# Stepwise changes to a minibinder for Pcc1

The target was the transcription factor Pcc1 from Hepatospora eriocheir.

Target sequence: MIDVNIKIDCEKPELVAQAVEYDTRDGIVFNTEENKLSLSFTCENISTLKKVVHSTGNLIDVSMKTIKRFK

Starting binder sequence: DEIARIFFLAARAFFGNVSLNLEIGKDGRITIEITFPADGRTITARFTIESDSPNLIELAEQGLEALAALAAAFGDPEEAERVLEEAKRKLRSQ

Predicted structure:
């Protein structure tokens, strides 16, 4: 069993969370704080961890760049 | 010890200047907390890996795989794979 928690500096974390939650599967919990986006999940094996980190990381990066463009 | 050294060297190769906290428990648990910069932002990731019947080397390999996944997602996936393979080779020679 693998437990993952990732916290990222983010200017508009609620907007990024909304964008990413729409495209992610159940089981990933997103939390927002002032200027921080956190994500948490558990998985059974390293192969699943790789898939979730890669897809979620990519979506977060794209979302943050998109939001900055419309400031 | 030697496993911790392998982790620190790999983390520096993956991310550059980093803050790494590593706890290797005798109860089949490894906890990894790493803080690194990416595109001017600070990222903190924590991985807790547990196994019912852990081989310590196998558990450590899973920890390295988790770091490599993070490095690939926020950095250069080809370099992450190269660093991972070298670190696993060192680990298996323990």
């Amino acid at each position: 069993m693998i437990d993952v928690n990732i916290k990222i500096d983010c200017e508009k974390p609620e907007l990024v969370a909304q964008a990413v939650e729409y495209d992610t599967r159940d089981g990933i919990v997103f939390n927002t704080e002032e200027n921080k986006l956190s994500l948490s999940f558990t998985c059974e094996n390293i192969s699943t961890l790789k898939k979730v980190v890669h897809s979620t990381g990519n979506l977060i990066d794209v979302s943050m760049k998109t939001i900055k463009r419309f400031k | 010890d030697e496993i911790a050294r392998i982790f620190f060297l790999a983390a520096r190769a993956f991310f550059g200047n980093v803050s790494l906290n590593l706890e290797i428990g005798k109860d089949g648990r490894i906890t990894i907390e790493i803080t690194f910069p990416a595109d001017g932002r600070t990222i903190t990731a924590r991985f807790t890996i547990e196994s019912d019947s852990p081989n310590l080397i196998e558990l450590a390999e899973q920890g390295l795989e988790a770091l490599a996944a993070l490095a690939a997602a926020f950095g250069d996936p080809e370099e992450a794979e190269r660093v991972l393979e070298e670190a696993k080779r060192k680990l298996r020679s323990q």

All structures and binding effects described here were computed predictions, not experimental measurements.

1. The first step changed the binder's third strand: T to V at position 42, R to M at 46 and T to V at 48. Predicted affinity stayed about level, so the starting design remained the reference, the best design so far. All three positions kept their backbone pairing with target D9, N5 and D3, respectively, although V42 lost an additional hydrogen bond to D9. Such pairing uses main-chain atoms, which may explain the tolerance.

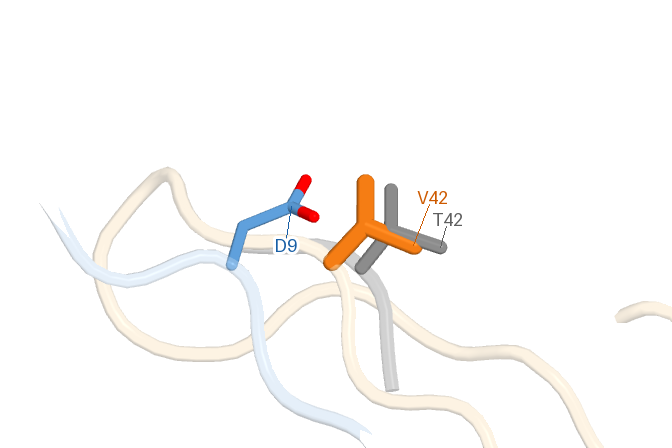
T to V at position 42 beside target D9, with the old side chain gray, the new one orange and the target blue. These views use one predicted model apiece and draw its polar contacts as dashes; the description keeps to bonds found in a majority of the models.

2. With T to I at position 48 alone, binding probably persisted unchanged, and the reference stood. Isoleucine, like threonine, is branched near the backbone and suits a strand, and it kept the pairing with target D3.

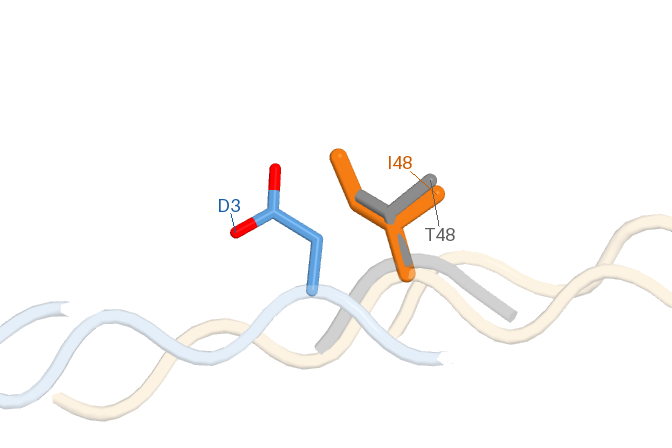
T to I at position 48, beside target D3.

3. The next variant combined R to W at position 41, A to K at 69 and A to M at 73. Its predicted affinity decreased, and it was set aside. W41 reached beyond target M64 to I8, C10, V16 and I67, and M73 traded target V53 for G57 and N58. However, K69 no longer packed against target K50, and binder E65 lost its packing and its salt bridge to that lysine. Placing one positive charge near another may have outweighed the added hydrophobic contact.

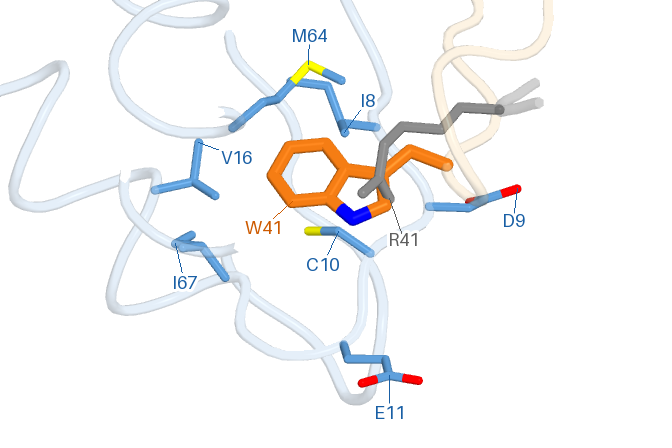
R to W at position 41, among target residues including I8, C10, V16, M64 and I67.

4. With A to R at position 73, the binder was predicted to outperform the reference and replaced it. In the binder's second helix, alanine had packed only against target V53. Arginine lay along target V53, H54, G57 and N58, hydrogen-bonded to N58 and the G57 backbone, and formed a salt bridge with D61. Its long stem and charged tip apparently suited a helix surface that ran from hydrophobic to acidic.

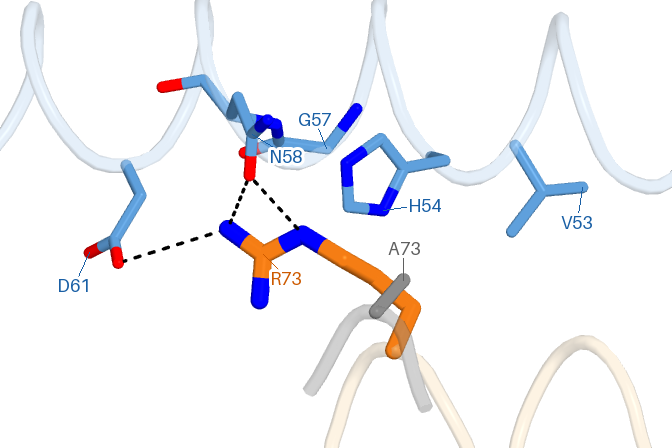
A to R at position 73, with target V53, H54, G57, N58 and D61.

5. For I to R at position 43, E to L at 50 and E to M at 65, the prediction was far worse, and the changes were dropped. No reliable binding arrangement emerged. In the reference, I43 had packed against target I8, and E65 had formed a salt bridge with target K50. Putting a charge into that hydrophobic contact or removing the bridge could have contributed, but neither was tested alone.

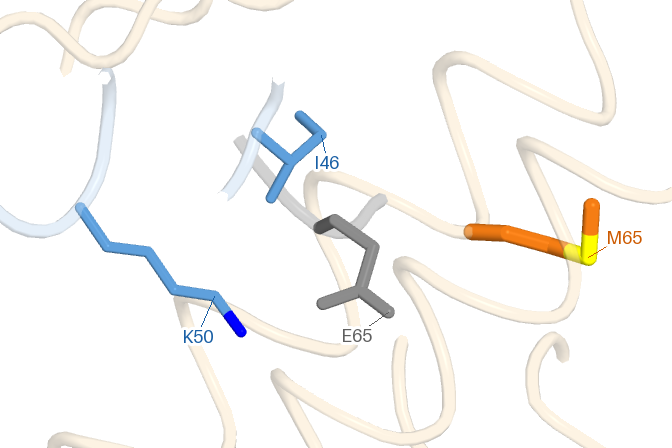
E to M at position 65 near target I46 and K50, with the variant overlaid on the earlier design's pose.

6. This step introduced E to K at position 50, R to V at 73 and F to Y at 74. Predicted affinity went down, leaving the reference in place. K50 of the binder still paired with target M1, and Y74 only grazed target I8. V73 retained packing on target V53, H54 and G57 but lost both hydrogen bonds and the D61 salt bridge, the likeliest cause of the decline.

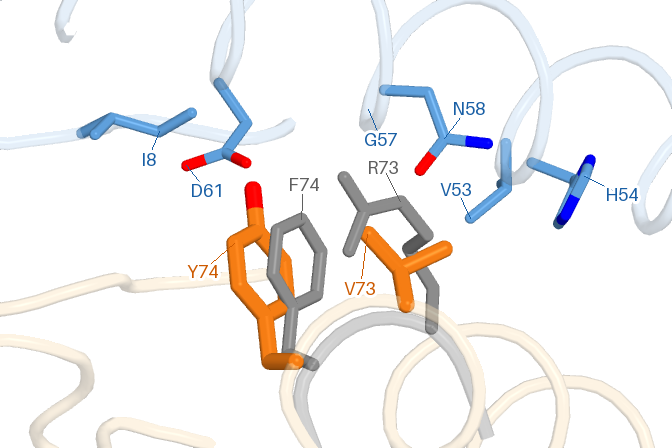
R to V at position 73 and F to Y at 74, with target I8, V53, H54, G57, N58 and D61.

7. With I to L at position 43, E to P at 50 and A to Q at 69, binding probably deteriorated sharply, and the variant was discarded. The complex could not be modelled with confidence. Proline lacks a backbone amide hydrogen and might have disrupted pairing with target M1, although altered packing against target I8 or K50 was also possible.

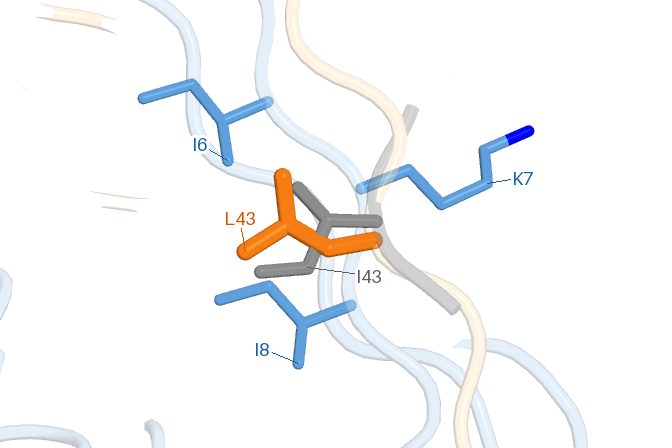
I to L at position 43, near target I6, K7 and I8.

8. After R to K at position 46, predicted affinity was maintained, and the reference was kept. Lysine preserved both the positive charge and the backbone pairing with target N5.

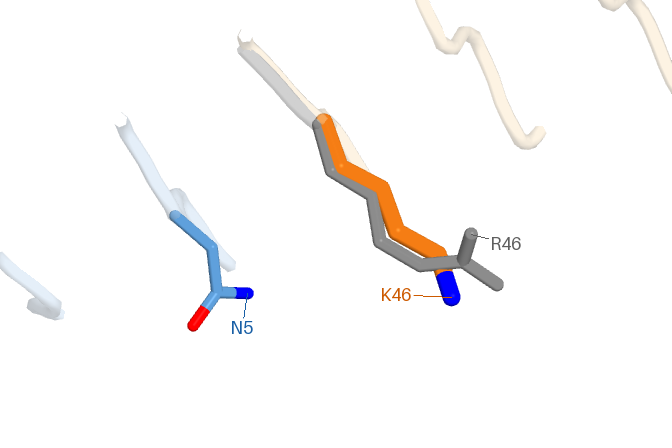
R to K at position 46, beside target N5.

9. With D to S at position 1, T to E at 44 and T to I at 48, the binder was predicted to surpass the reference, and all three changes were carried forward alongside R73. Position 1 had no stable target contact, and I48 simply kept its pairing with target D3. E44 added packing against target K7 and a salt bridge with K36 to its backbone pairing. An acid beside two lysines was the most plausible source of the gain, though it was not isolated.

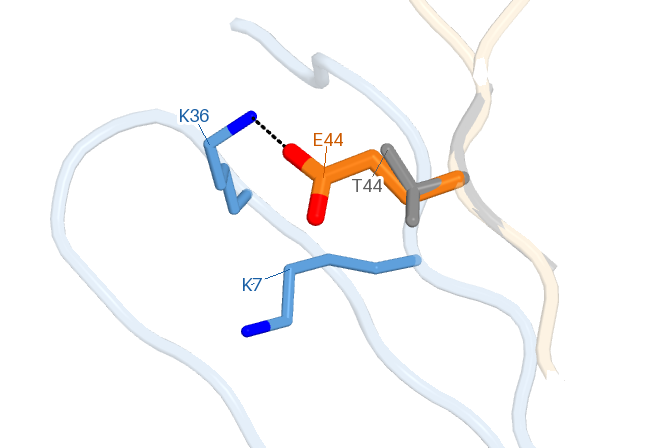
T to E at position 44, with target K7 and K36.

10. For R to E at position 46, S to N at 53 and A to M at 72, the computed outcome was much worse, and the reference stood. Binder positions 53 and 72 made no lasting target contact before or after. E46 gained a hydrogen bond to target N5, but binder R41 lost its packing on target M64, E44 its bridge to K36, and R73 its hydrogen bond to N58.

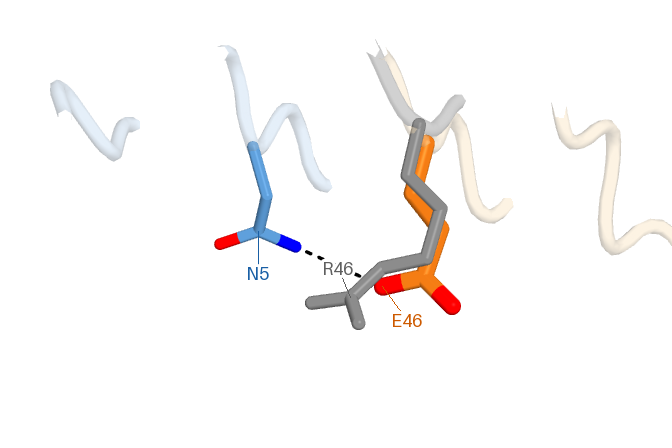
R to E at position 46, beside target N5.

11. The next step combined E to Q at position 44, F to Y at 47 and L to R at 70. Predicted affinity fell steeply, so none was retained. No dependable model of the complex resulted. Glutamine removed the charge that had paired with target K36, while the other changes put polar groups where F47 had packed on target V4 and L49, and L70 on I6. Any of these could have been costly.

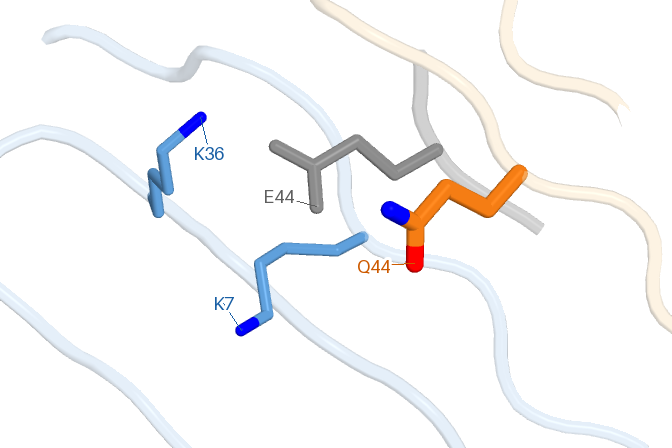
E to Q at position 44 near target K7 and K36, with the variant overlaid on the earlier design's pose.

12. With R to Y at position 41, R to A at 46 and I to M at 48, binding probably weakened, and the reference was unchanged. Y41 added packing on target I8 and M48 on target D3, while A46 still paired with target N5. These contacts did not explain the decline.

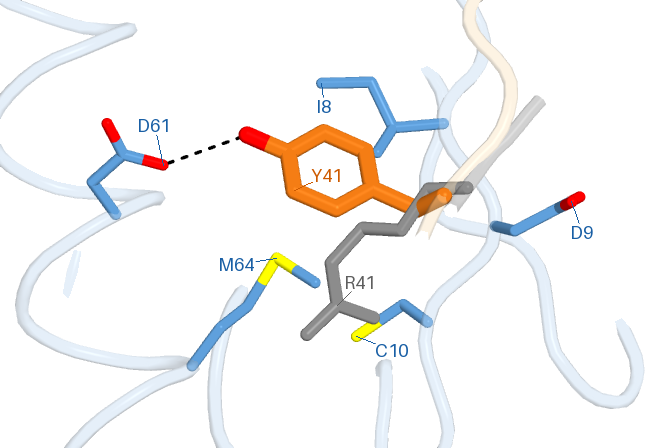
R to Y at position 41, with target I8, D9, C10, D61 and M64.

13. When R to E at position 46 was made alone, predicted affinity decreased greatly, and the change was rejected. The new bond to target N5 and the three losses of step 10 recurred, so this change sufficed to produce them. Since lysine had been tolerated, as had methionine in step 1, the negative charge was the likely problem, perhaps through repulsion from binder E44 or target D3.

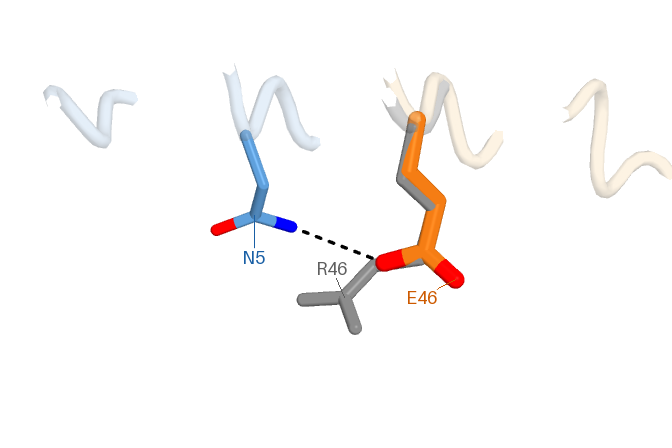
R to E at position 46 as a single change, beside target N5.

14. With E to R at position 50, the binder was predicted to match the reference, which was kept. R50 retained its backbone pairing with target M1, packed against it and formed a salt bridge with target D3. These additions may have been too exposed to water to matter.

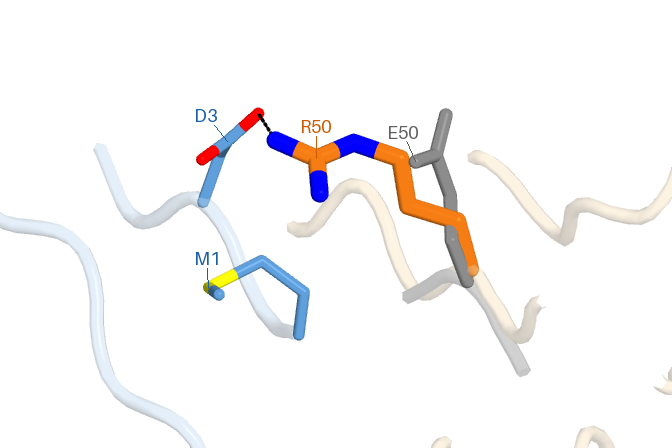
E to R at position 50, with target M1 and D3.

15. For E to R at position 44, R to A at 46 and E to A at 50, the prediction was worse, and the variant was dropped. All three kept their backbone pairing, but R44 lost the packing on target K7 and the bridge to K36. A positive charge probably suited those lysines poorly, although A46, shared with step 12, may also have contributed.

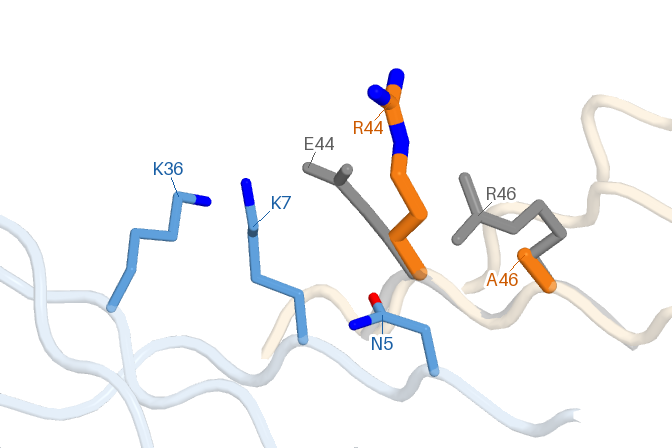
E to R at position 44 and R to A at 46, with target N5, K7 and K36.

16. After V to S at position 18, predicted affinity was essentially flat, and the reference stood. Neither residue at this loop position made steady contact with the target.

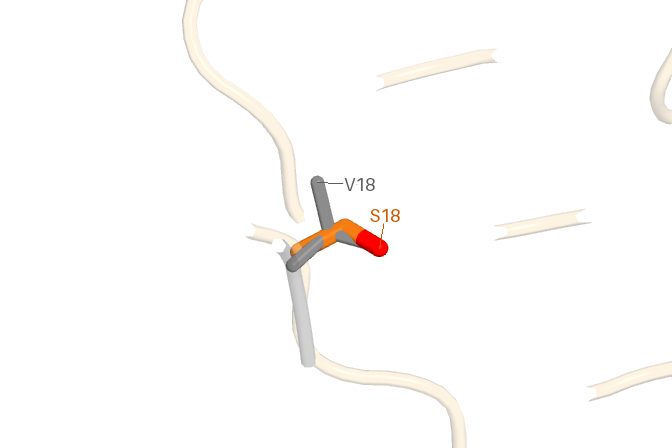
V to S at position 18, with no target residue close enough to draw.

17. With Q to L at position 62, binding probably stayed about the same, and the change was not adopted. Leucine packed against target I46 as glutamine had. Binder E65 lost its salt bridge with target K50, suggesting that this bridge was not essential.

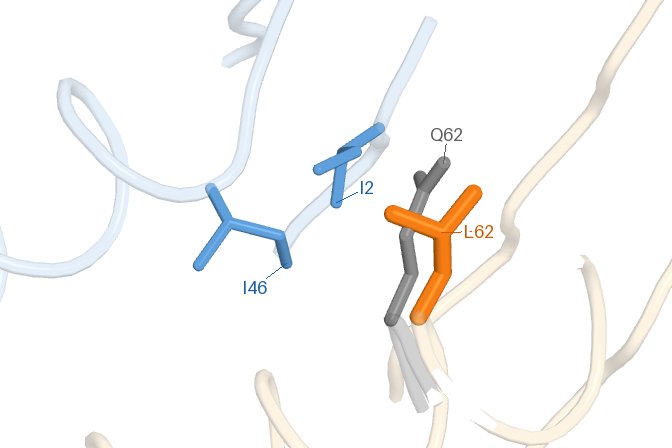
Q to L at position 62, near target I2 and I46.

18. After E to A at position 50, predicted affinity held steady, and the reference remained. Alanine kept the pairing with target M1, suggesting that the backbone mattered more here than the side chain.

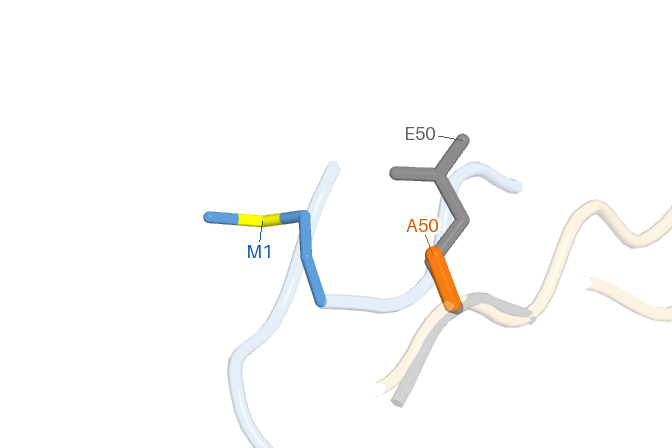
E to A at position 50, beside target M1.

The best design overall came from step 9. It carried D to S at position 1, T to E at 44, T to I at 48 and A to R at 73, and was predicted to bind far better than the starting design.

Final binder sequence: SEIARIFFLAARAFFGNVSLNLEIGKDGRITIEITFPADGRTIEARFIIESDSPNLIELAEQGLEALAALAARFGDPEEAERVLEEAKRKLRSQ

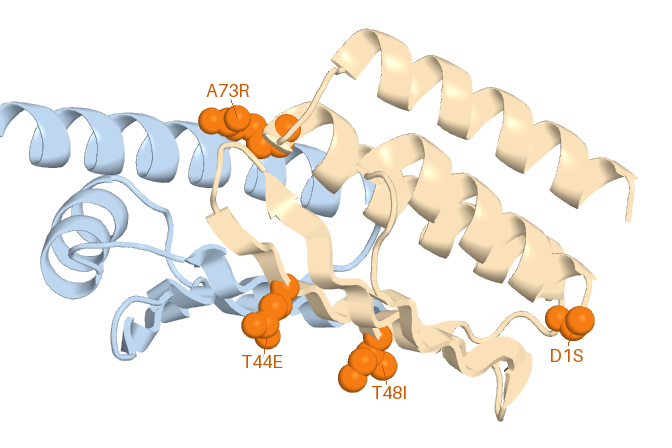
The final complex, with the target pale blue, the binder pale orange and the side chains that differ from the start as orange spheres.

The predictions favored a binder strand paired through positions 42, 44, 46, 48 and 50 with target residues D9 to M1, together with a helix lying against the target's helical face. The clearest side-chain preference was arginine at binder position 73, long enough to pack along target V53 to N58 and reach D61. Glutamate at 44, facing target K7 and K36, also appeared favorable. Position 46 accepted arginine or lysine, while 48 and 50 tolerated several side chains.

The predictions also favored keeping hydrophobic binder residues I43, F47 and L70 against target I8, V4, L49 and I6, and a small residue at 69, although these were changed only in combinations. Glutamate at 46 was the clearest thing to avoid. Proline in the pairing strand, charges in the hydrophobic contacts and positive residues facing target lysines were also suspect, and extra contacts alone did not ensure better predicted binding.